The binder in this study covers a face of β-strands, together with the loops at their edges, on the bacterial medium/long-chain acyl-CoA thioesterase YigI. Hydrophobic side chains run through this surface, interspersed with polar and charged ones. All the structures and binding effects described here are computed, and none has been measured.

Target sequence: MVKFQPTDLHFEARVRSSFEKQGVMATIGAHLIKVVPGEVEIEFPYSLSLSQQNGYIHAGVMTTVVDSACGYAAYTLMPVEAEVLTIEYKVNFMSPAVGEIFKGSGKVVKAGRNITVCAGDVIAVANGKEKVVATMLATMIAVRT

The starting design is a 63-residue minibinder that lays two helices and their connecting loop across this face: MIIKLDEEVKEEIRENPDEVVEEMKEIIEKRAEEYPDDESKDIAPVLEEQLKVYKEAMKRLLN

Here is the predicted structure of the unmutated complex.
Amino acid sequence: MVKFQPTDLHFEARVRSSFEKQGVMATIGAHLIKVVPGEVEIEFPYSLSLSQQNGYIHAGVMTTVVDSACGYAAYTLMPVEAEVLTIEYKVNFMSPAVGEIFKGSGKVVKAGRNITVCAGDVIAVANGKEKVVATMLATMIAVRT
Amino acid sequence: MIIKLDEEVKEEIRENPDEVVEEMKEIIEKRAEEYPDDESKDIAPVLEEQLKVYKEAMKRLLN
Repeated sequence: MVKFQPTDLHFEARVRSSFEKQGVMATIGAHLIKVVPGEVEIEFPYSLSLSQQNGYIHAGVMTTVVDSACGYAAYTLMPVEAEVLTIEYKVNFMSPAVGEIFKGSGKVVKAGRNITVCAGDVIAVANGKEKVVATMLATMIAVRT
Repeated sequence: MIIKLDEEVKEEIRENPDEVVEEMKEIIEKRAEEYPDDESKDIAPVLEEQLKVYKEAMKRLLN
């Protein structure tokens, strides 16, 4: 189960501090529900203000959350002096985003010195049942200045 | 944000794709176990396409 070890023992505090600075997360109503080495999960409730024209959660909102989950998953493994940036991702939307609660789950696939590849899912929760509605493969870079 | 890639980063980009492919195969298998109610058990074509796009993106970063 435990595949990764953190470089910085205070990785959770660093993730949470960074998350709180993201104004977009407050706008979405998102919060962290899991922060472990190599894995981060972010949850947000359905809101009409986040919907596209048919009432589904907007693709951009899902992308924002799962990109951050992937970035923070990588960040949990980085040294204290590094910042995480996304270089690129691709995302596929496989089902309408219907539900009361949504989760962005990010997991490290391959951690390197500078480049970390992450896989993420957006999960819709409706009537106690979970369904993956989007999936992402993302490349993160550690920047040291 | 524009990120400039030095040679250390480029070397890492050159080395990663085969390992990423192998790790993703394991993730595809495990994902089916984690989300048994997922209607799309054929997510593998989506993930294979994502791997193709990933490999092309890595080549472009090296140019």

Each design makes one or two swaps in the template, meaning the best binder so far, and is compared with it. Swaps always refer to binder residues.

The first design combines Y54F and M58N in helix 2. Y54 rests against target V117 and L137, and M58 against target E88 and T139. Computed binding goes down sharply, and the binder has no reliable placement. Both a ring hydroxyl and a long nonpolar side chain are gone, and either could matter.

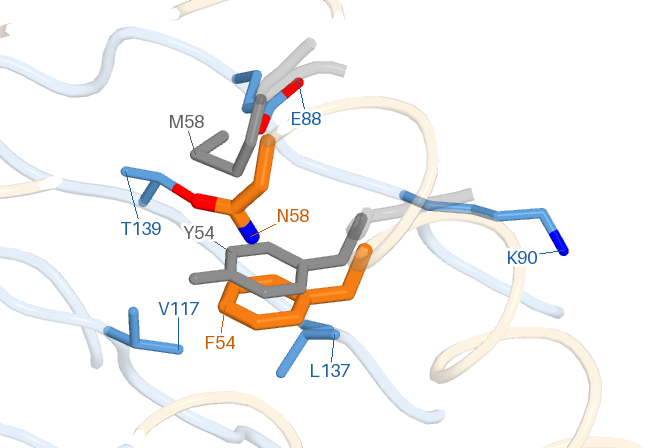
Y54F and M58N near target E88, V117, L137 and T139, with old side chains in gray, new ones in orange and target residues in blue. Dashes in these pictures mark polar contacts in a single prediction; the text goes by what most predictions agree on, which may be fewer bonds.

Next, Y54F is made alone, at the ring that lies on target V117 and L137. Computed binding again goes down steeply, with no convincing complex. Phenylalanine lacks only the hydroxyl, so that group appears important, although the tyrosine's packing contacts do not reveal why.

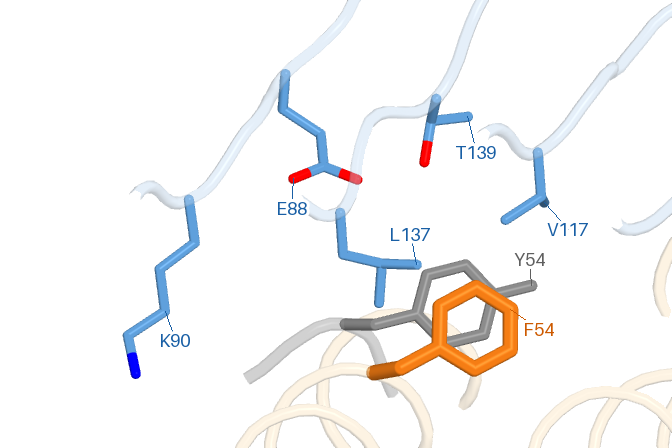
Y54F with target K90, V117 and L137.

V53D puts an acid where a helix 2 valine touches target K90. Computed binding stays about level, and the template is unchanged. The aspartate keeps the contact and adds a salt bridge to K90, while binder Q50 stops packing on that lysine. The cost of taking a charge out of water may offset the new pairing.

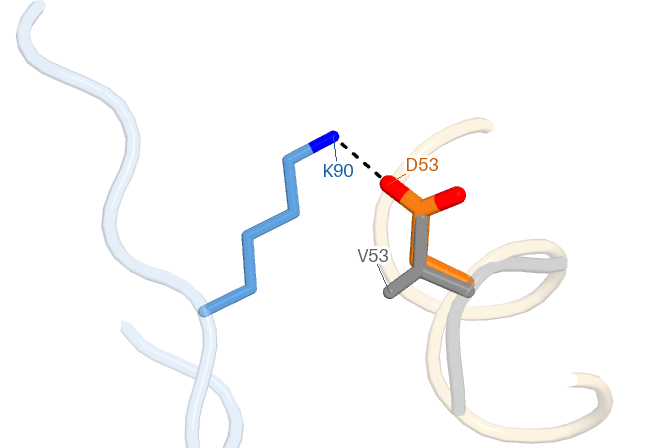
V53D beside target K90.

E12L and Q50F replace two polar residues. In helix 1, E12 nestles against the target's G112–I115 turn, hydrogen bonding to its backbone and to N114. Q50 hydrogen bonds to target N92 and the T135 backbone. Computed binding goes a long way down, leaving the placement uncertain. Neither new side chain can form those bonds, which is a plausible cause.

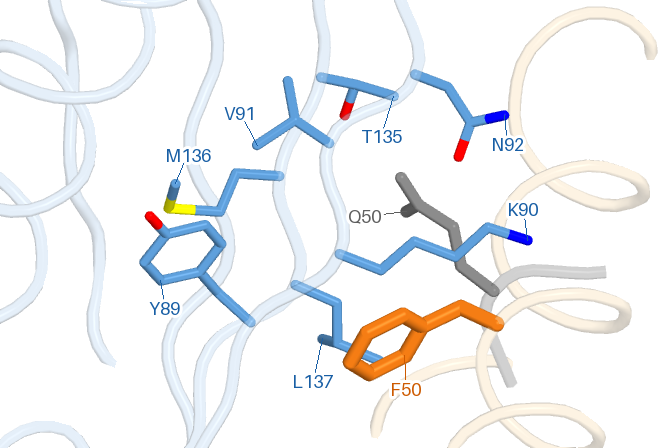
Q50F among target K90, N92, T135 and L137.

The following design pairs I3H with Y35L. I3, near the N-terminus, sits on target L85 and I141, while Y35 in the connecting loop covers target I123 and V132. The result is a large drop in computed binding, without a dependable pose. Histidine may be too polar for its patch, or leucine too small to replace a ring.

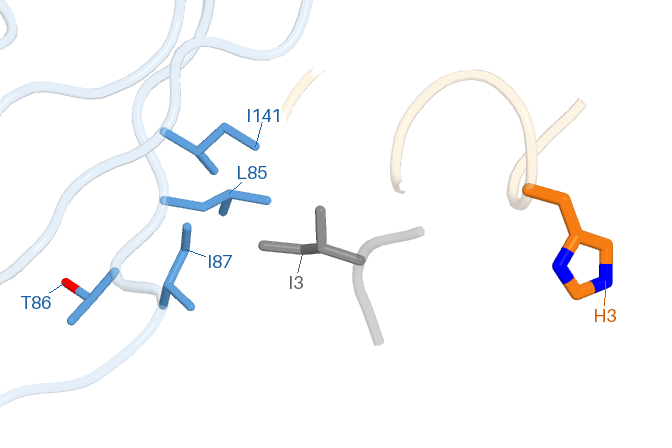
I3H overlaid on the template's pose, near target L85, I87 and I141.

E19A and R31V alter two charged residues of helix 1, which form salt bridges with target K110 and D121, respectively. Down goes computed binding, by a wide margin, and no clear arrangement emerges. Short nonpolar side chains cannot make either ion pair, though the two losses cannot be weighed separately.

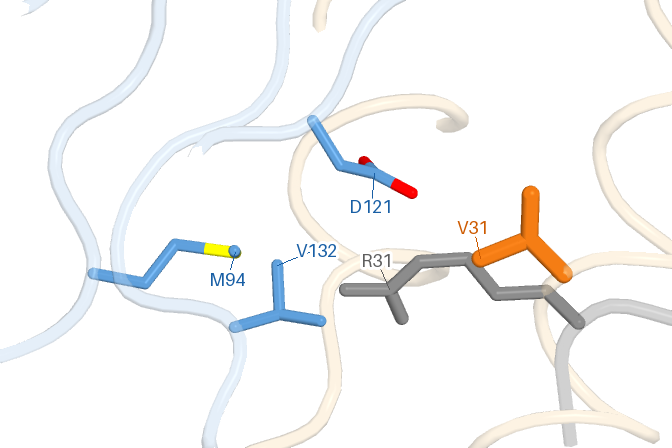
R31V overlaid on the template's pose, near target D121 and V132.

D37A changes a loop residue with no lasting target contact, and L51Q a helix 2 residue that only grazes target L137. Computed binding goes down heavily, and the binder's position becomes unclear. Direct contacts explain little here; the swaps may disturb the binder's own loop or core.

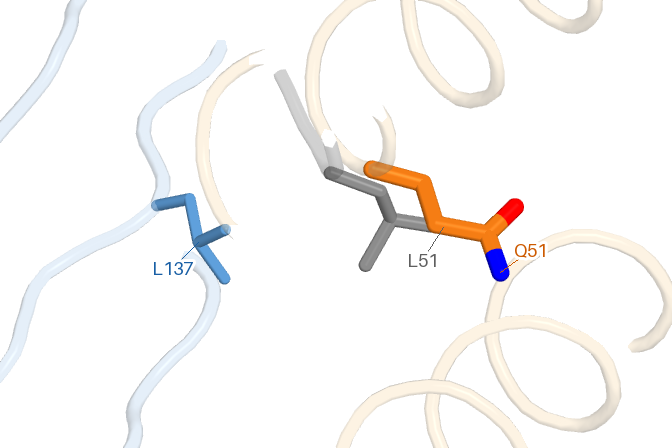
L51Q near target L137.

Helix 1 now takes E12P and E23K. E12 bonds to the target's G112–I115 turn, while E23 pairs with target K3 and touches target V109. Computed binding goes far down, with no trustworthy pose. Proline tends to break a helix, and a lysine would face a like charge at K3, so both are suspect.

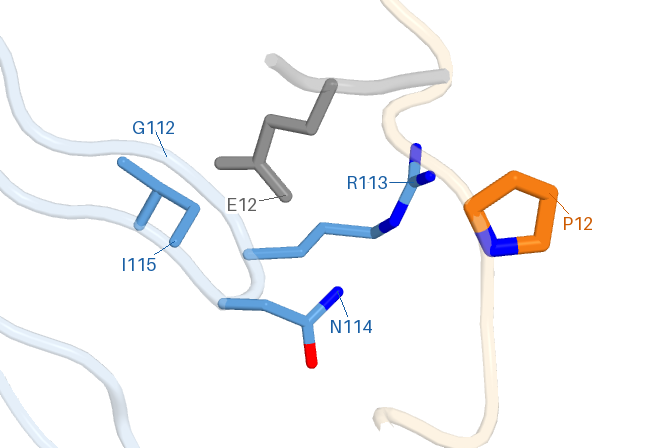
E12P overlaid on the template's pose, beside target G112, R113, N114 and I115.

E39L is a single swap in the connecting loop, where the glutamate lies along target K131 and forms a salt bridge with it. This sends computed binding sharply down, and the complex is poorly defined. Leucine could still offer packing, so the charge probably matters, either for pairing with K131 or for shaping the loop.

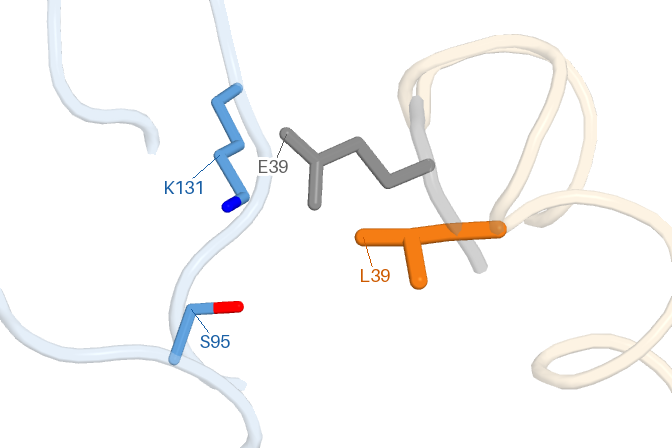
E39L overlaid on the template's pose, near target S95 and K131.

E8K reverses the charge of a helix 1 residue that forms a salt bridge with target R113. Computed binding goes down, plainly but less drastically. The lysine finds no steady partner, as might be expected when an attraction to arginine becomes a repulsion.

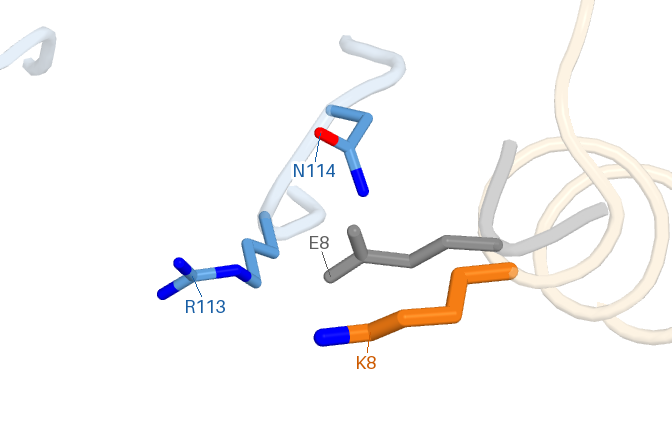
E8K near target R113 and N114.

E12G comes with E39M, changing the glutamates that meet the target's G112–I115 turn and K131. There is a steep fall in computed binding and no settled placement. Glycine has no side chain to bond with the turn, and methionine, like leucine before it, leaves position 39 uncharged. Either might be enough.

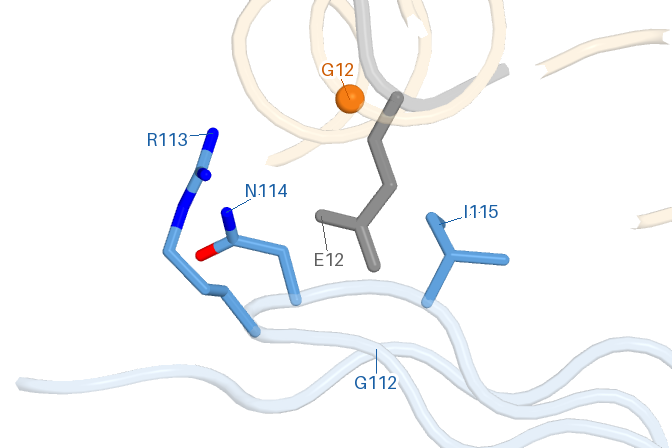
E12G overlaid on the template's pose, beside target G112, R113, N114 and I115.

V9A trims a helix 1 side chain that presses on target N114 and I115. Computed binding goes up, and this design becomes the template. Alanine keeps both contacts. Binder E8 gains a hydrogen bond to N114, and binder M1 and D37 reach target V143 and K129, although E12 gives up its bond to the target R113 backbone. A smaller, helix-friendly residue probably lets the helix settle more comfortably against the turn.

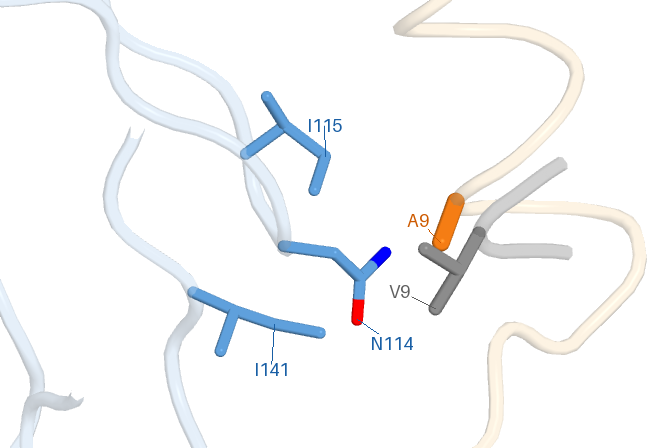
V9A with target N114, I115 and I141.

On this template, R31N is paired with S40A. R31 forms a salt bridge with target D121 and leans on target V132, while S40 in the loop just brushes target K131. Computed binding goes down greatly, and the pose is unresolved. Asparagine lacks arginine's reach and charge, a likely problem, though S40A may contribute.

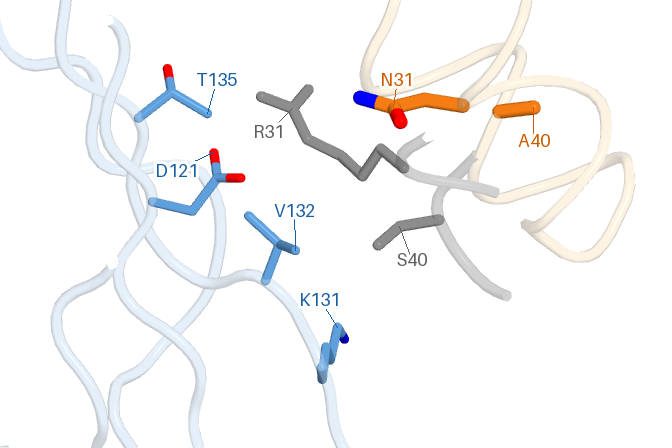
R31N and S40A near target D121, K131, V132 and T135.

M24L changes a helix 1 methionine lying on target V109 and A119. With it, computed binding goes down. The leucine touches target L137 in place of both former partners, which suggests that a branched side chain cannot follow the same path as a flexible methionine.

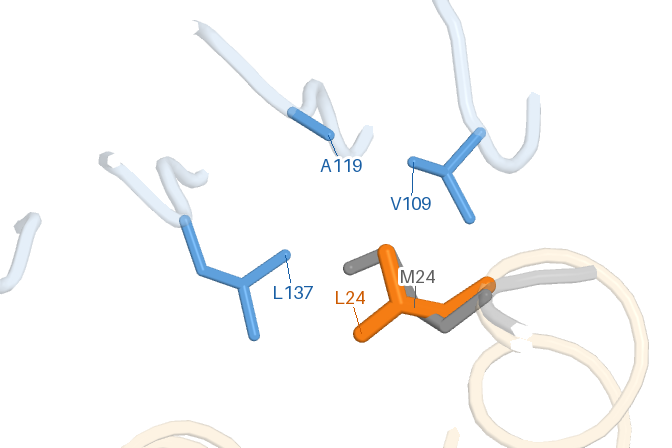
M24L among target V109, A119 and L137.

Q50W places a large ring where glutamine touches target L137 and hydrogen bonds to target N92 and the T135 backbone. Computed binding goes down severely, with no credible complex. This site seems to suit a slim polar side chain better than an aromatic one, consistent with the earlier design containing Q50F.

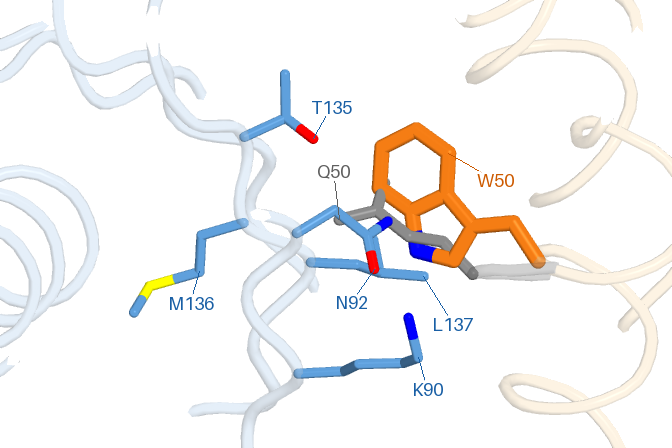
Q50W among target K90, N92, T135 and L137.

E12T and E34H replace the glutamate bonded to target N114 and I115 and the one paired with target K107 at the far end of helix 1. A large decline in computed binding follows, and the placement is indefinite. Threonine may be too short to reach the turn, and mostly neutral histidine is a poor partner for lysine.

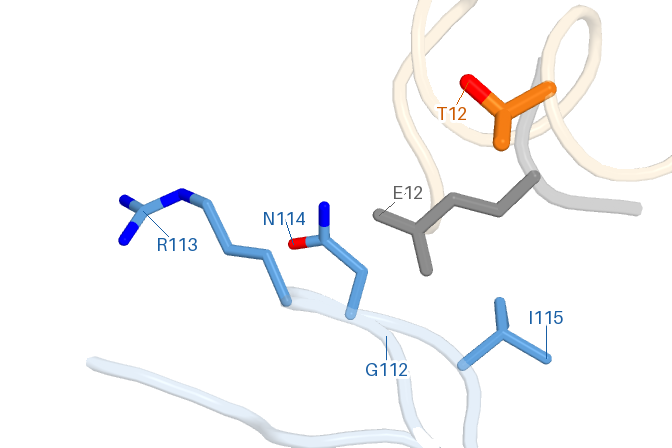
E12T overlaid on the template's pose, beside target G112, R113, N114 and I115.

V53D returns, now with M1S. The terminal M1 touches target V143, and V53 touches target K90. Computed binding goes up, and both swaps join V9A in the template. The serine has no steady contact, D53 again forms its salt bridge, and binder I3 extends onto target I87, while binder E19 loses its ion pair with target K110. Since V53D was neutral on the earlier template, the gain could come from M1S or from the combination.

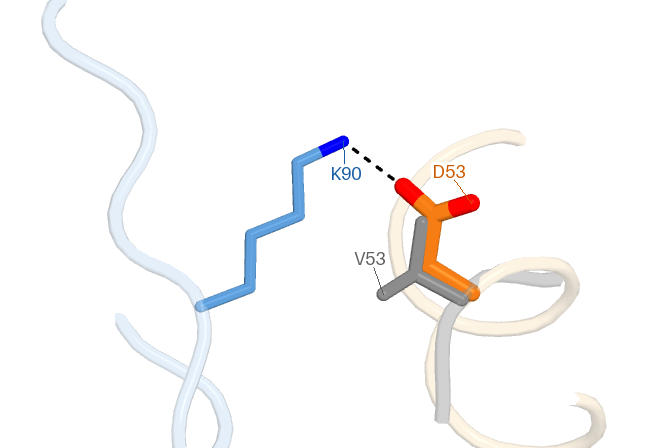
V53D beside target K90.

E12L is tried with Y35V. E12 still bonds to target N114 and I115, and Y35 spreads over target I123, E130 and V132. Computed binding goes down markedly, and no firm pose is found. Leucine cannot supply the hydrogen bonds, and valine probably covers too little of the tyrosine's patch.

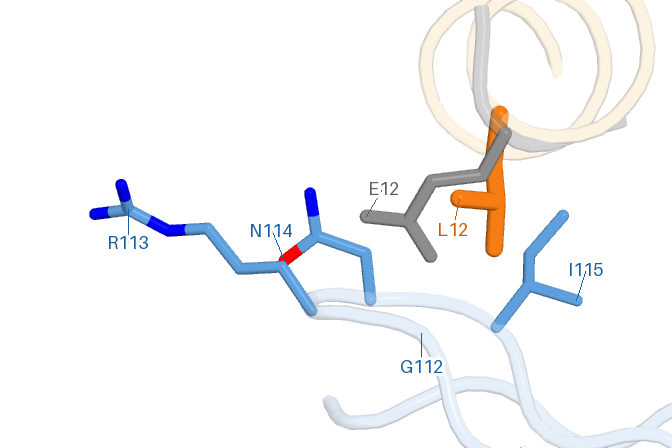
E12L beside target G112, R113, N114 and I115.

I28Q alters a helix 1 residue with no regular target contact, and A57E a helix 2 alanine that touches target E88. Computed binding goes up, so the template takes both swaps. Q28 remains out of contact, while E57 packs on E88, bringing two negative charges close together. These contacts do not explain the gain, and neither swap can be credited alone.

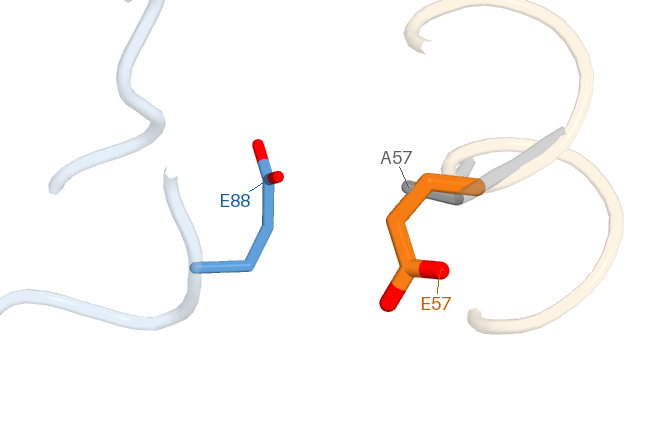
A57E beside target E88.

This last template is the best design overall. It carries M1S, V9A, I28Q, V53D and A57E, its modelled interface is confident, and its computed binding is far above that of the start.

Final sequence: SIIKLDEEAKEEIRENPDEVVEEMKEIQEKRAEEYPDDESKDIAPVLEEQLKDYKEEMKRLLN

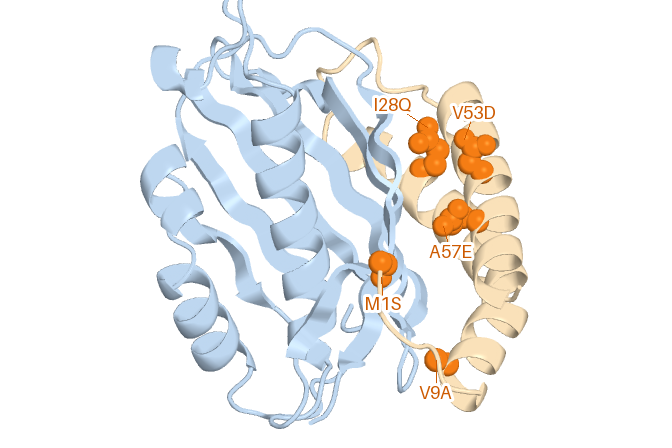
The final complex, with the target in pale blue, the binder in pale orange and side chains that differ from the start as orange spheres.

Against this target, the predictions favor nonpolar cover across the strands, with polar and charged partners around it. Single swaps give the clearest guidance: tyrosine at binder position 54 over target V117 and L137, methionine at 24 over target V109 and A119, small alanine at 9 against target N114 and I115, and an acid at 8 facing target R113. They also favor keeping Q50 and E39, although neither holds a steady contact in the final model.

Paired swaps suggest, less firmly, keeping binder E12 for the backbone of the target's turn, R31 for target D121, E34 for target K107, and I3 and Y35 for the hydrophobic patches at either end. An aspartate at 53 pairs with target K90, but shows no predicted benefit alone. The changes to avoid are a positive charge opposite target R113, aromatic bulk at binder position 50, and trading polar anchors for nonpolar side chains. Even conservative swaps call for care, since Y54F and M24L each lower computed binding.